Nanobody swaps against a Thorarchaeota putative peptidoglycan binding domain

A helical glutamate, paired with an arginine of the starting nanobody, marks the site on this target, a putative peptidoglycan binding domain-containing protein from a Thorarchaeota archaeon. All structures and binding effects here are computed, and none is measured.

Target sequence, possibly a single domain: MAELERIFKIYDTTLLSREDPSRLLCIEGALALQIQEALVKTGFLDFVQEGFPESASRALQEWINTNNFENKARDDGMIWQSVLDFLLNQ

Starting nanobody: EVQLVESGGGLVQTGDSLRLSCAASGSISSDSMEAWFRQAPGKQRELVARVDGEGDLMYADFAKVRFTISRDTAKQTVYLQMSSLRPEDTAVYYCAVYEYVHSYWGQGTQVTVSS

Backbone model:
């Protein structure tokens, strides 16, 4: 039951959408601050810093893994709009 | 093209108040996000407070009770009112403006809080 619910969440929220590449966003400027603010709010990050330091990148990755967005995880400084929307609506 | 100048820093005693100002030269979009950061020696530059284009505020935990960010749009000036200052607030305070993908930074103003 829990595994099916997790699978449906992935399908319902992110994977089935098959996001258009135009929905990739670069994590910089104000967006980088907003992502960090959200991560602090969730407890994954201790404080907001200038830019998007390694600590912020690690916190984002841990949040992604905890919230079952593994298939949308990236290591190139970009974030999918669908992941961002879910993070910012926490 | 946008230049930011911070002022209002100085040497004060524990418990004192200070008001920092950041004046912008040049046009700033009404959608810009304006922020104060601080950096103590040997530490990372951390957010103190920011106000976005809609006027929404965010404060770091250490600042929530003691500091207030405000903005005078007509003067293109952002303020940081700091109260109940402590030695751990000793840092260089930087003003930043985020406009689209660009960020503009001031040179910083030193705040030193003695015990």

Numbering is sequential along each chain, with no antibody scheme. The glutamate is target E37, and the site also takes in helical A30, L33 and Q34 and loop residues E28, G29 and F47 to E50. Every swap is in the binder, and each mutant is built on and compared with the incumbent, the best design so far.

1. M33→L changes a CDR1 residue resting on target A30 and Q34, and R50→G removes the CDR2 salt bridge to target E37. The predicted classification is strongly affinity-reducing. No reliable complex emerges, so the effects of the branched leucine and the missing charge cannot be separated.

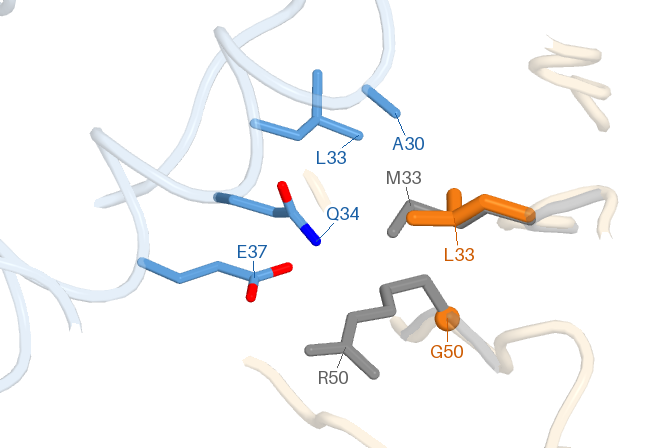
M33→L and R50→G overlaid on the earlier pose near target A30, L33, Q34 and E37, with old side chains gray, new ones orange and target residues blue. Dashes in these pictures mark polar contacts in a single prediction; the text goes by what most predictions agree on, which may be fewer bonds.

2. R50→D reverses the charge facing target E37, and Y98→E replaces a CDR3 ring lying on target G29, A30 and L33. After these swaps, the binder is predicted to hold on far more loosely than the incumbent. Its placement is uncertain. Both new side chains are acidic, which probably suits neither E37 nor the nonpolar patch.

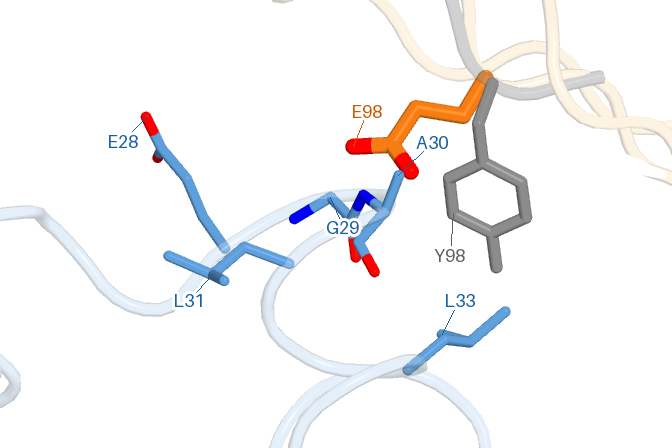
Y98→E overlaid on the earlier pose near target G29, A30 and L33.

3. M58→N alters a CDR2 residue that leans against target E37. The prediction is that this mutant will gain affinity, and it becomes the incumbent. Asparagine keeps the packing and adds a hydrogen bond to E37. A shorter side chain may simply fit this spot better than methionine.

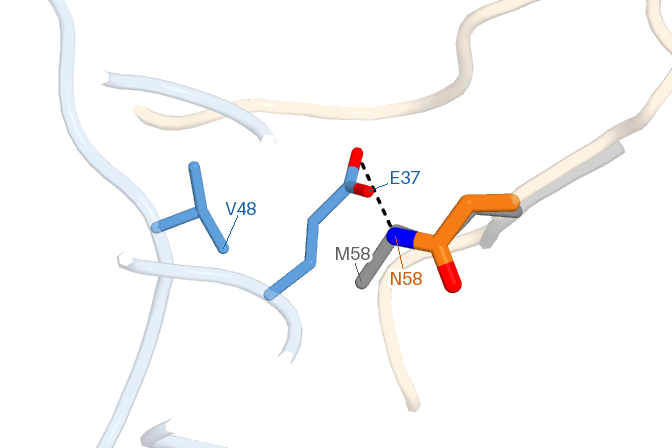
M58→N beside target E37 and V48.

4. Y100→G removes a CDR3 ring that only grazes target G29 and A30. The mutant gains affinity in the model and is carried forward. G100 makes a backbone-to-backbone hydrogen bond with target A30. Binder M33 shifts from target A30 to L33, and binder R50 now packs against target E37. Glycine probably gives the loop the room or flexibility to bring its backbone up to the helix.

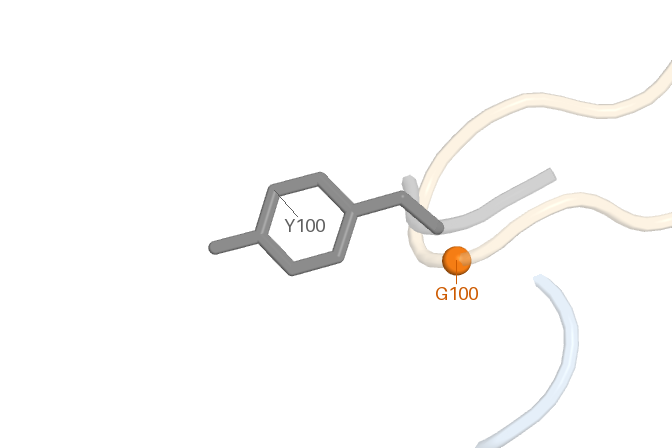
Close-up of Y100→G, with no target residue near enough to draw.

5. Y98→F takes the hydroxyl off the ring covering target G29, A30 and L33, and V101→P changes the CDR3 residue against target E28. With both, the binder may well bind more avidly, by prediction, and the pair is kept. Both positions retain their partners, so the contacts do not explain the gain. Proline could steady the loop, or phenylalanine could better suit the nonpolar patch.

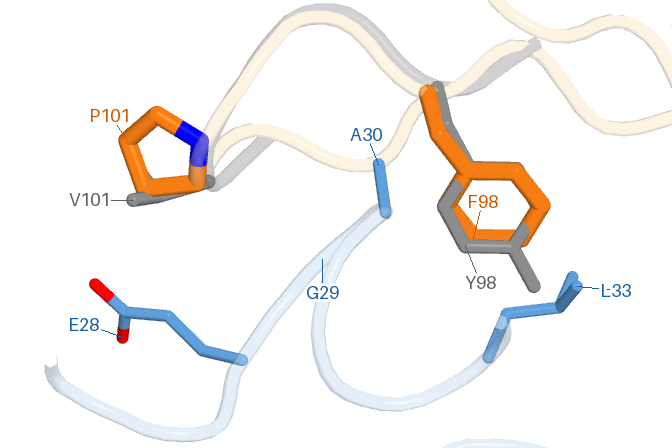
Y98→F and V101→P with target E28, G29, A30 and L33.

6. G100→I puts a branched side chain where the binder backbone bonds to target A30. The modelled association seems to deteriorate sharply. I100 finds no lasting contact, and binder P101 leaves target E28, although binder M33 regains A30. The added side chain probably disturbs the loop's approach.

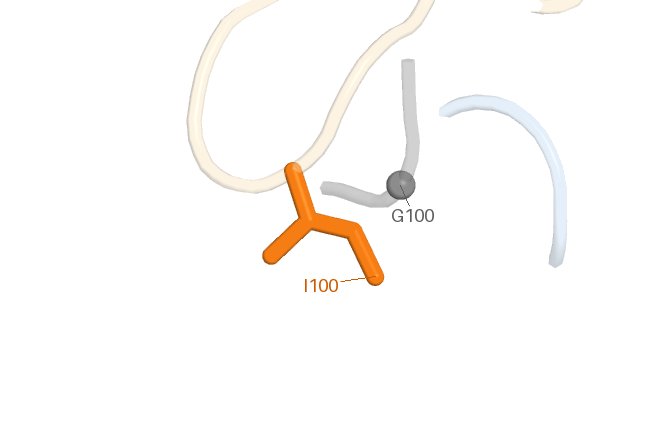
Close-up of G100→I, with no target residue near enough to draw.

7. F98→Y restores the hydroxyl over target G29, A30 and L33, and S103→D changes a CDR3 residue that brushes G29. The pair is predicted to be strongly affinity-reducing. The model cannot place the binder with confidence. Earlier designs accommodate Y98, so suspicion falls on a new acid in the region of target E28, though neither swap is isolated.

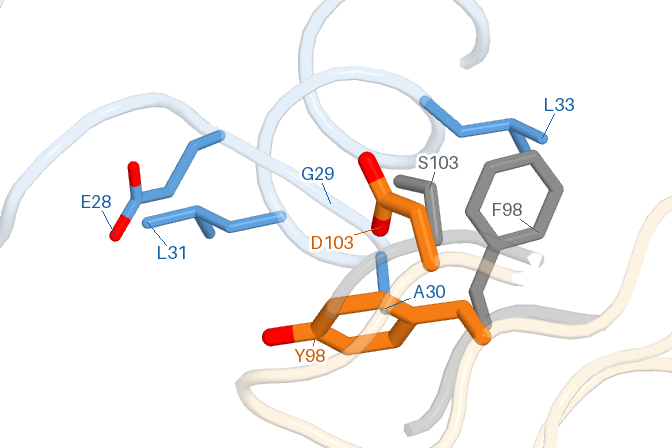
F98→Y and S103→D overlaid on the earlier pose near target E28, G29, A30 and L33.

8. G100→R brings a long, positive side chain to the position bonded to target A30. After this swap, the binder is expected to hold on more loosely than the incumbent. The backbone bond goes, as does the packing of binder P101 on target E28 and binder R50 on target E37, while binder M33 returns to A30. Arginine finds no stable partner on this acidic site, suggesting that charge cannot replace the glycine's fit.

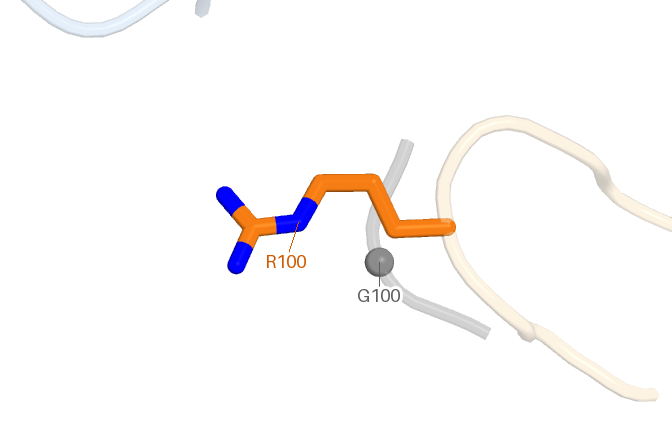
Close-up of G100→R, with no target residue near enough to draw.

9. F98→L replaces the ring on target G29, A30 and L33, and P101→D replaces the proline against target E28. This mutant will lose much of its affinity, according to the prediction. No dependable binding arrangement is found. Leucine offers less flat surface and aspartate may repel E28, so either could be responsible.

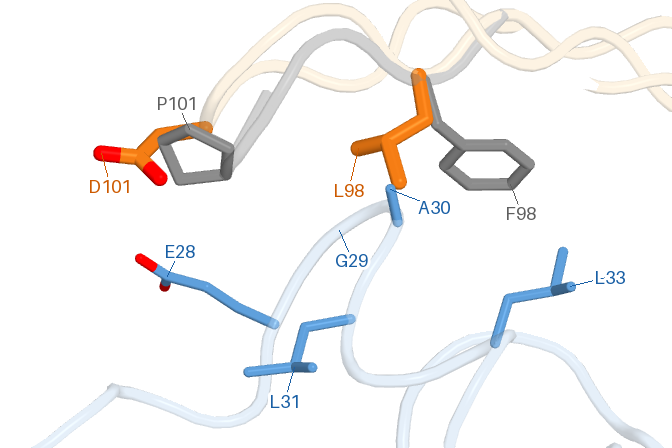
F98→L and P101→D overlaid on the earlier pose near target E28, G29, A30 and L33.

10. N58→S shortens a residue that packs and hydrogen-bonds with target E37, and G100→P changes the one bonded to target A30. The mutant loses a great deal of predicted affinity. Serine keeps a hydrogen bond to E37 but not the packing. P100 makes no lasting contact, binder F98 leaves target L33, and binder P101 leaves target E28. Proline, rigid and lacking a backbone NH, is the likelier cause, given the other swaps at 100.

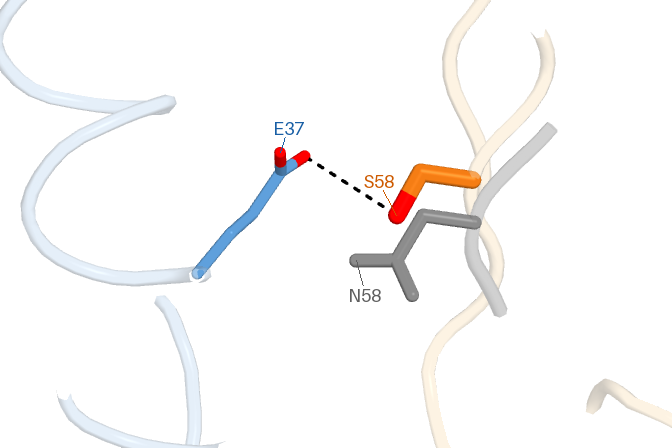
N58→S beside target E37.

11. M33→I changes the residue now lying on target L33 and Q34, and H102→L changes a CDR3 residue with no persistent target contact. With these, the model suggests the binder may well bind more avidly, and the mutant becomes the incumbent. I33 keeps both partners, L102 grazes target G29, and binder L47 takes over from binder F37 against target L33. Snugger nonpolar packing is plausible, but neither swap can claim the gain alone.

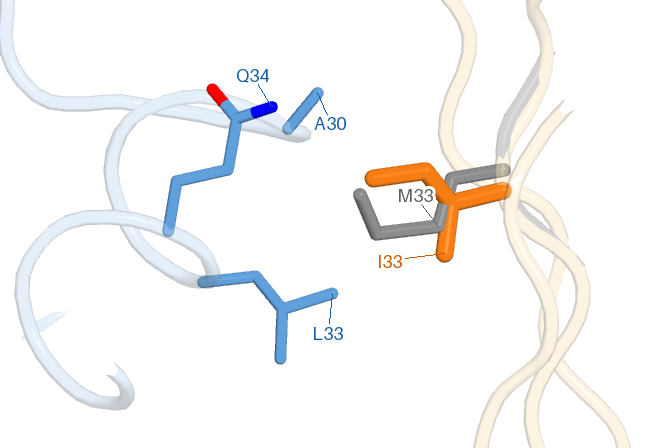
M33→I with target A30, L33 and Q34.

12. F98→Y adds a hydroxyl over target G29, A30 and L33, and G100→D places an acid at the backbone link to A30. The computed association seems to deteriorate greatly, leaving no trustworthy pose. Aspartate both displaces the glycine and brings negative charge toward target E28, making it the more probable cause.

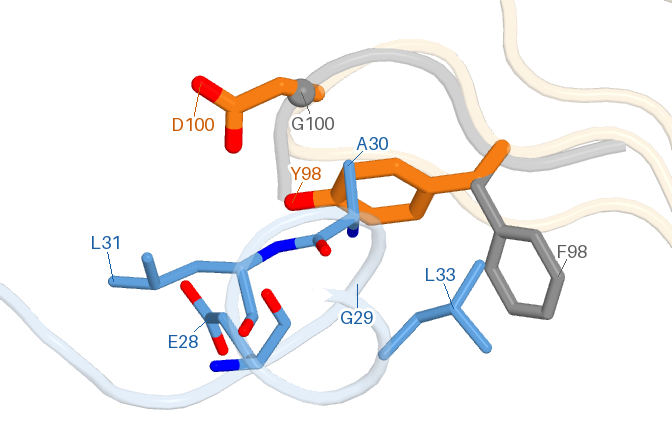
F98→Y and G100→D overlaid on the earlier pose near target E28, G29, A30 and L33.

13. R50→S removes the salt bridge and packing with target E37, and L102→I alters the residue grazing target G29. The predicted classification is affinity-neutral, and the incumbent stays. S50 hydrogen-bonds to E37 and binder L47 gains packing there, while I102 has no lasting contact. The salt bridge appears replaceable in this setting, perhaps because these new contacts compensate.

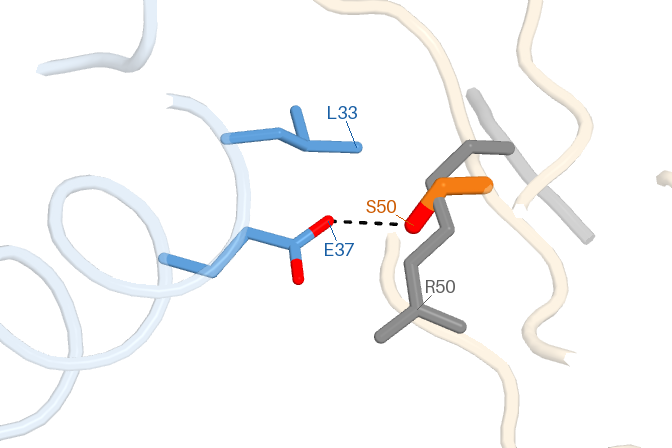
R50→S with target L33 and E37.

14. N58→V puts a nonpolar side chain in place of one that packs and hydrogen-bonds with target E37. After it, the binder is predicted to hold on about as tightly as the incumbent, which is retained. Valine keeps only the packing, so compact fit may matter more here than the hydrogen bond.

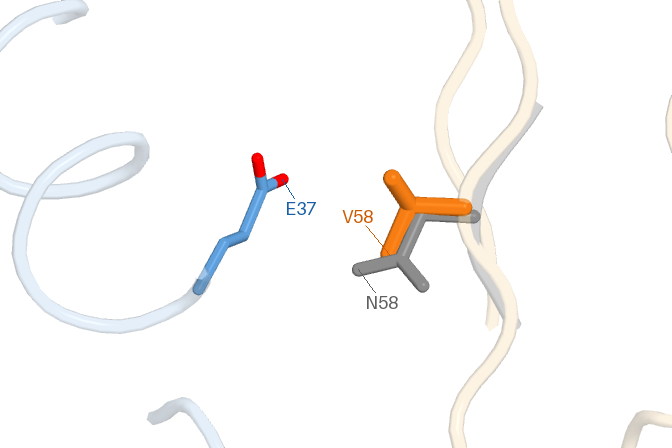
N58→V beside target E37.

15. I33→V trims the side chain on target L33 and Q34, and G100→A adds a methyl group at the link to target A30. The model says this mutant will lose affinity heavily. V33 only skims target A30 and L33, and A100 loses the backbone bond. Binder P101 leaves target E28, and binder F37 leaves target Q49. Even a methyl may be too much at 100, though the thinner packing at 33 could share the blame.

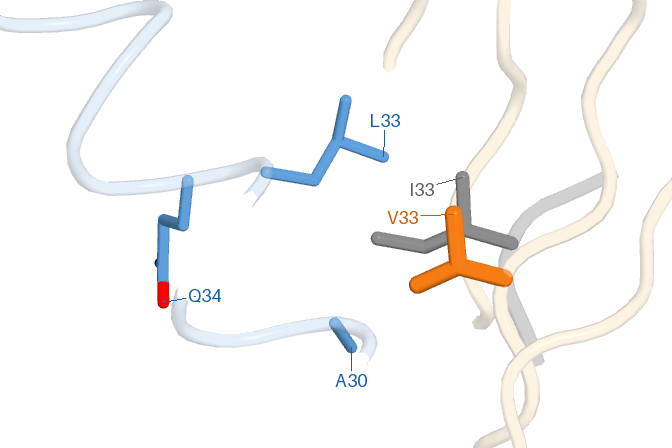
I33→V with target A30, L33 and Q34.

16. G100→Y returns the original tyrosine to the position bonded to target A30. The mutant suffers a large loss of predicted affinity. Y100 hydrogen-bonds to the backbone of target C26 and packs on target L31, but the A30 bond is gone. Binder F37 and E46 also lose target Q49 and F47, respectively. The ring's new contacts apparently come at the cost of the wider fit.

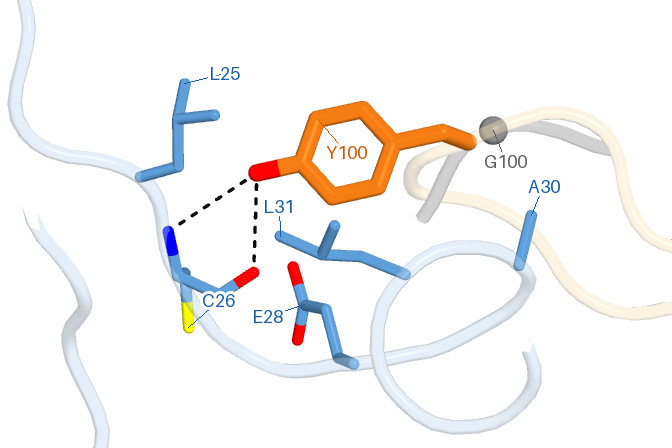
G100→Y with target L25, C26, E28, A30 and L31.

17. I33→Q makes the residue on target L33 and Q34 polar, and S103→N enlarges the one brushing target G29. With both, the binder may well bind far less avidly, on this prediction. Q33 packs on target A30 instead, while N103 still just brushes G29. Contacts around target L33 reshuffle, and binder N58 loses its hydrogen bond to target E37. Glutamine may be a poor partner for L33, but it is not tested alone.

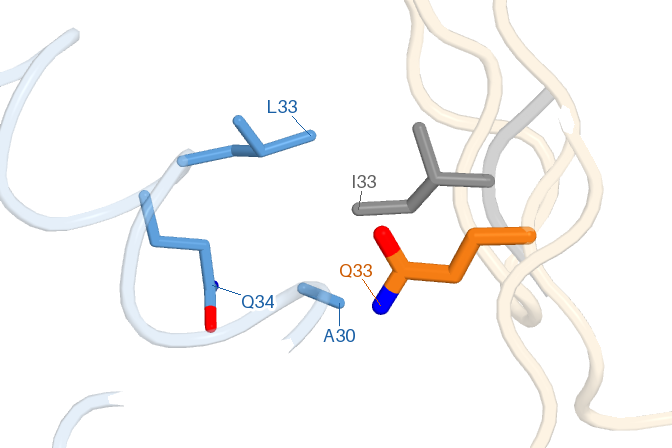
I33→Q with target A30, L33 and Q34.

The best design overall is mutant 11, which carries M33→I, M58→N, Y98→F, Y100→G, V101→P and H102→L. It is predicted to bind far better than the starting nanobody, with a confidently modelled interface.

Final sequence: EVQLVESGGGLVQTGDSLRLSCAASGSISSDSIEAWFRQAPGKQRELVARVDGEGDLNYADFAKVRFTISRDTAKQTVYLQMSSLRPEDTAVYYCAVFEGPLSYWGQGTQVTVSS

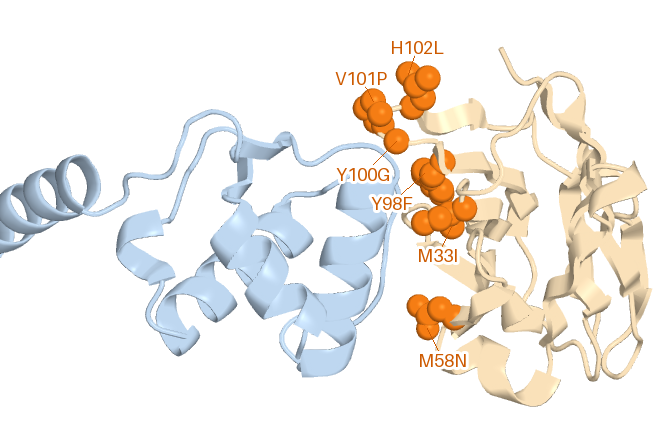
The final complex, with the target pale blue, the binder pale orange and side chains that differ from the start as orange spheres.

Against this target, the predictions most clearly favor glycine at binder position 100, whose backbone bonds to target A30. Around it they favor an aromatic ring at 98 over target G29, A30 and L33, proline at 101 against target E28, and a nonpolar residue such as isoleucine at 33 on target L33 and Q34. These last preferences, like leucine at 102, rest on paired swaps.

Target E37 allows more choice: asparagine or valine at binder 58, and arginine at 50, or serine when tested alongside L102→I. The unswapped framework holds the target's F47 to E50 loop through binder F37, Q44, R45, E46, L47 and W105, with backbone hydrogen bonds from R45 to target E50 and from L47 to target V48. The predictions argue against any side chain at 100, and against new acidic residues facing this glutamate-rich site, since every mutant that adds one fares far worse, though always with a second swap.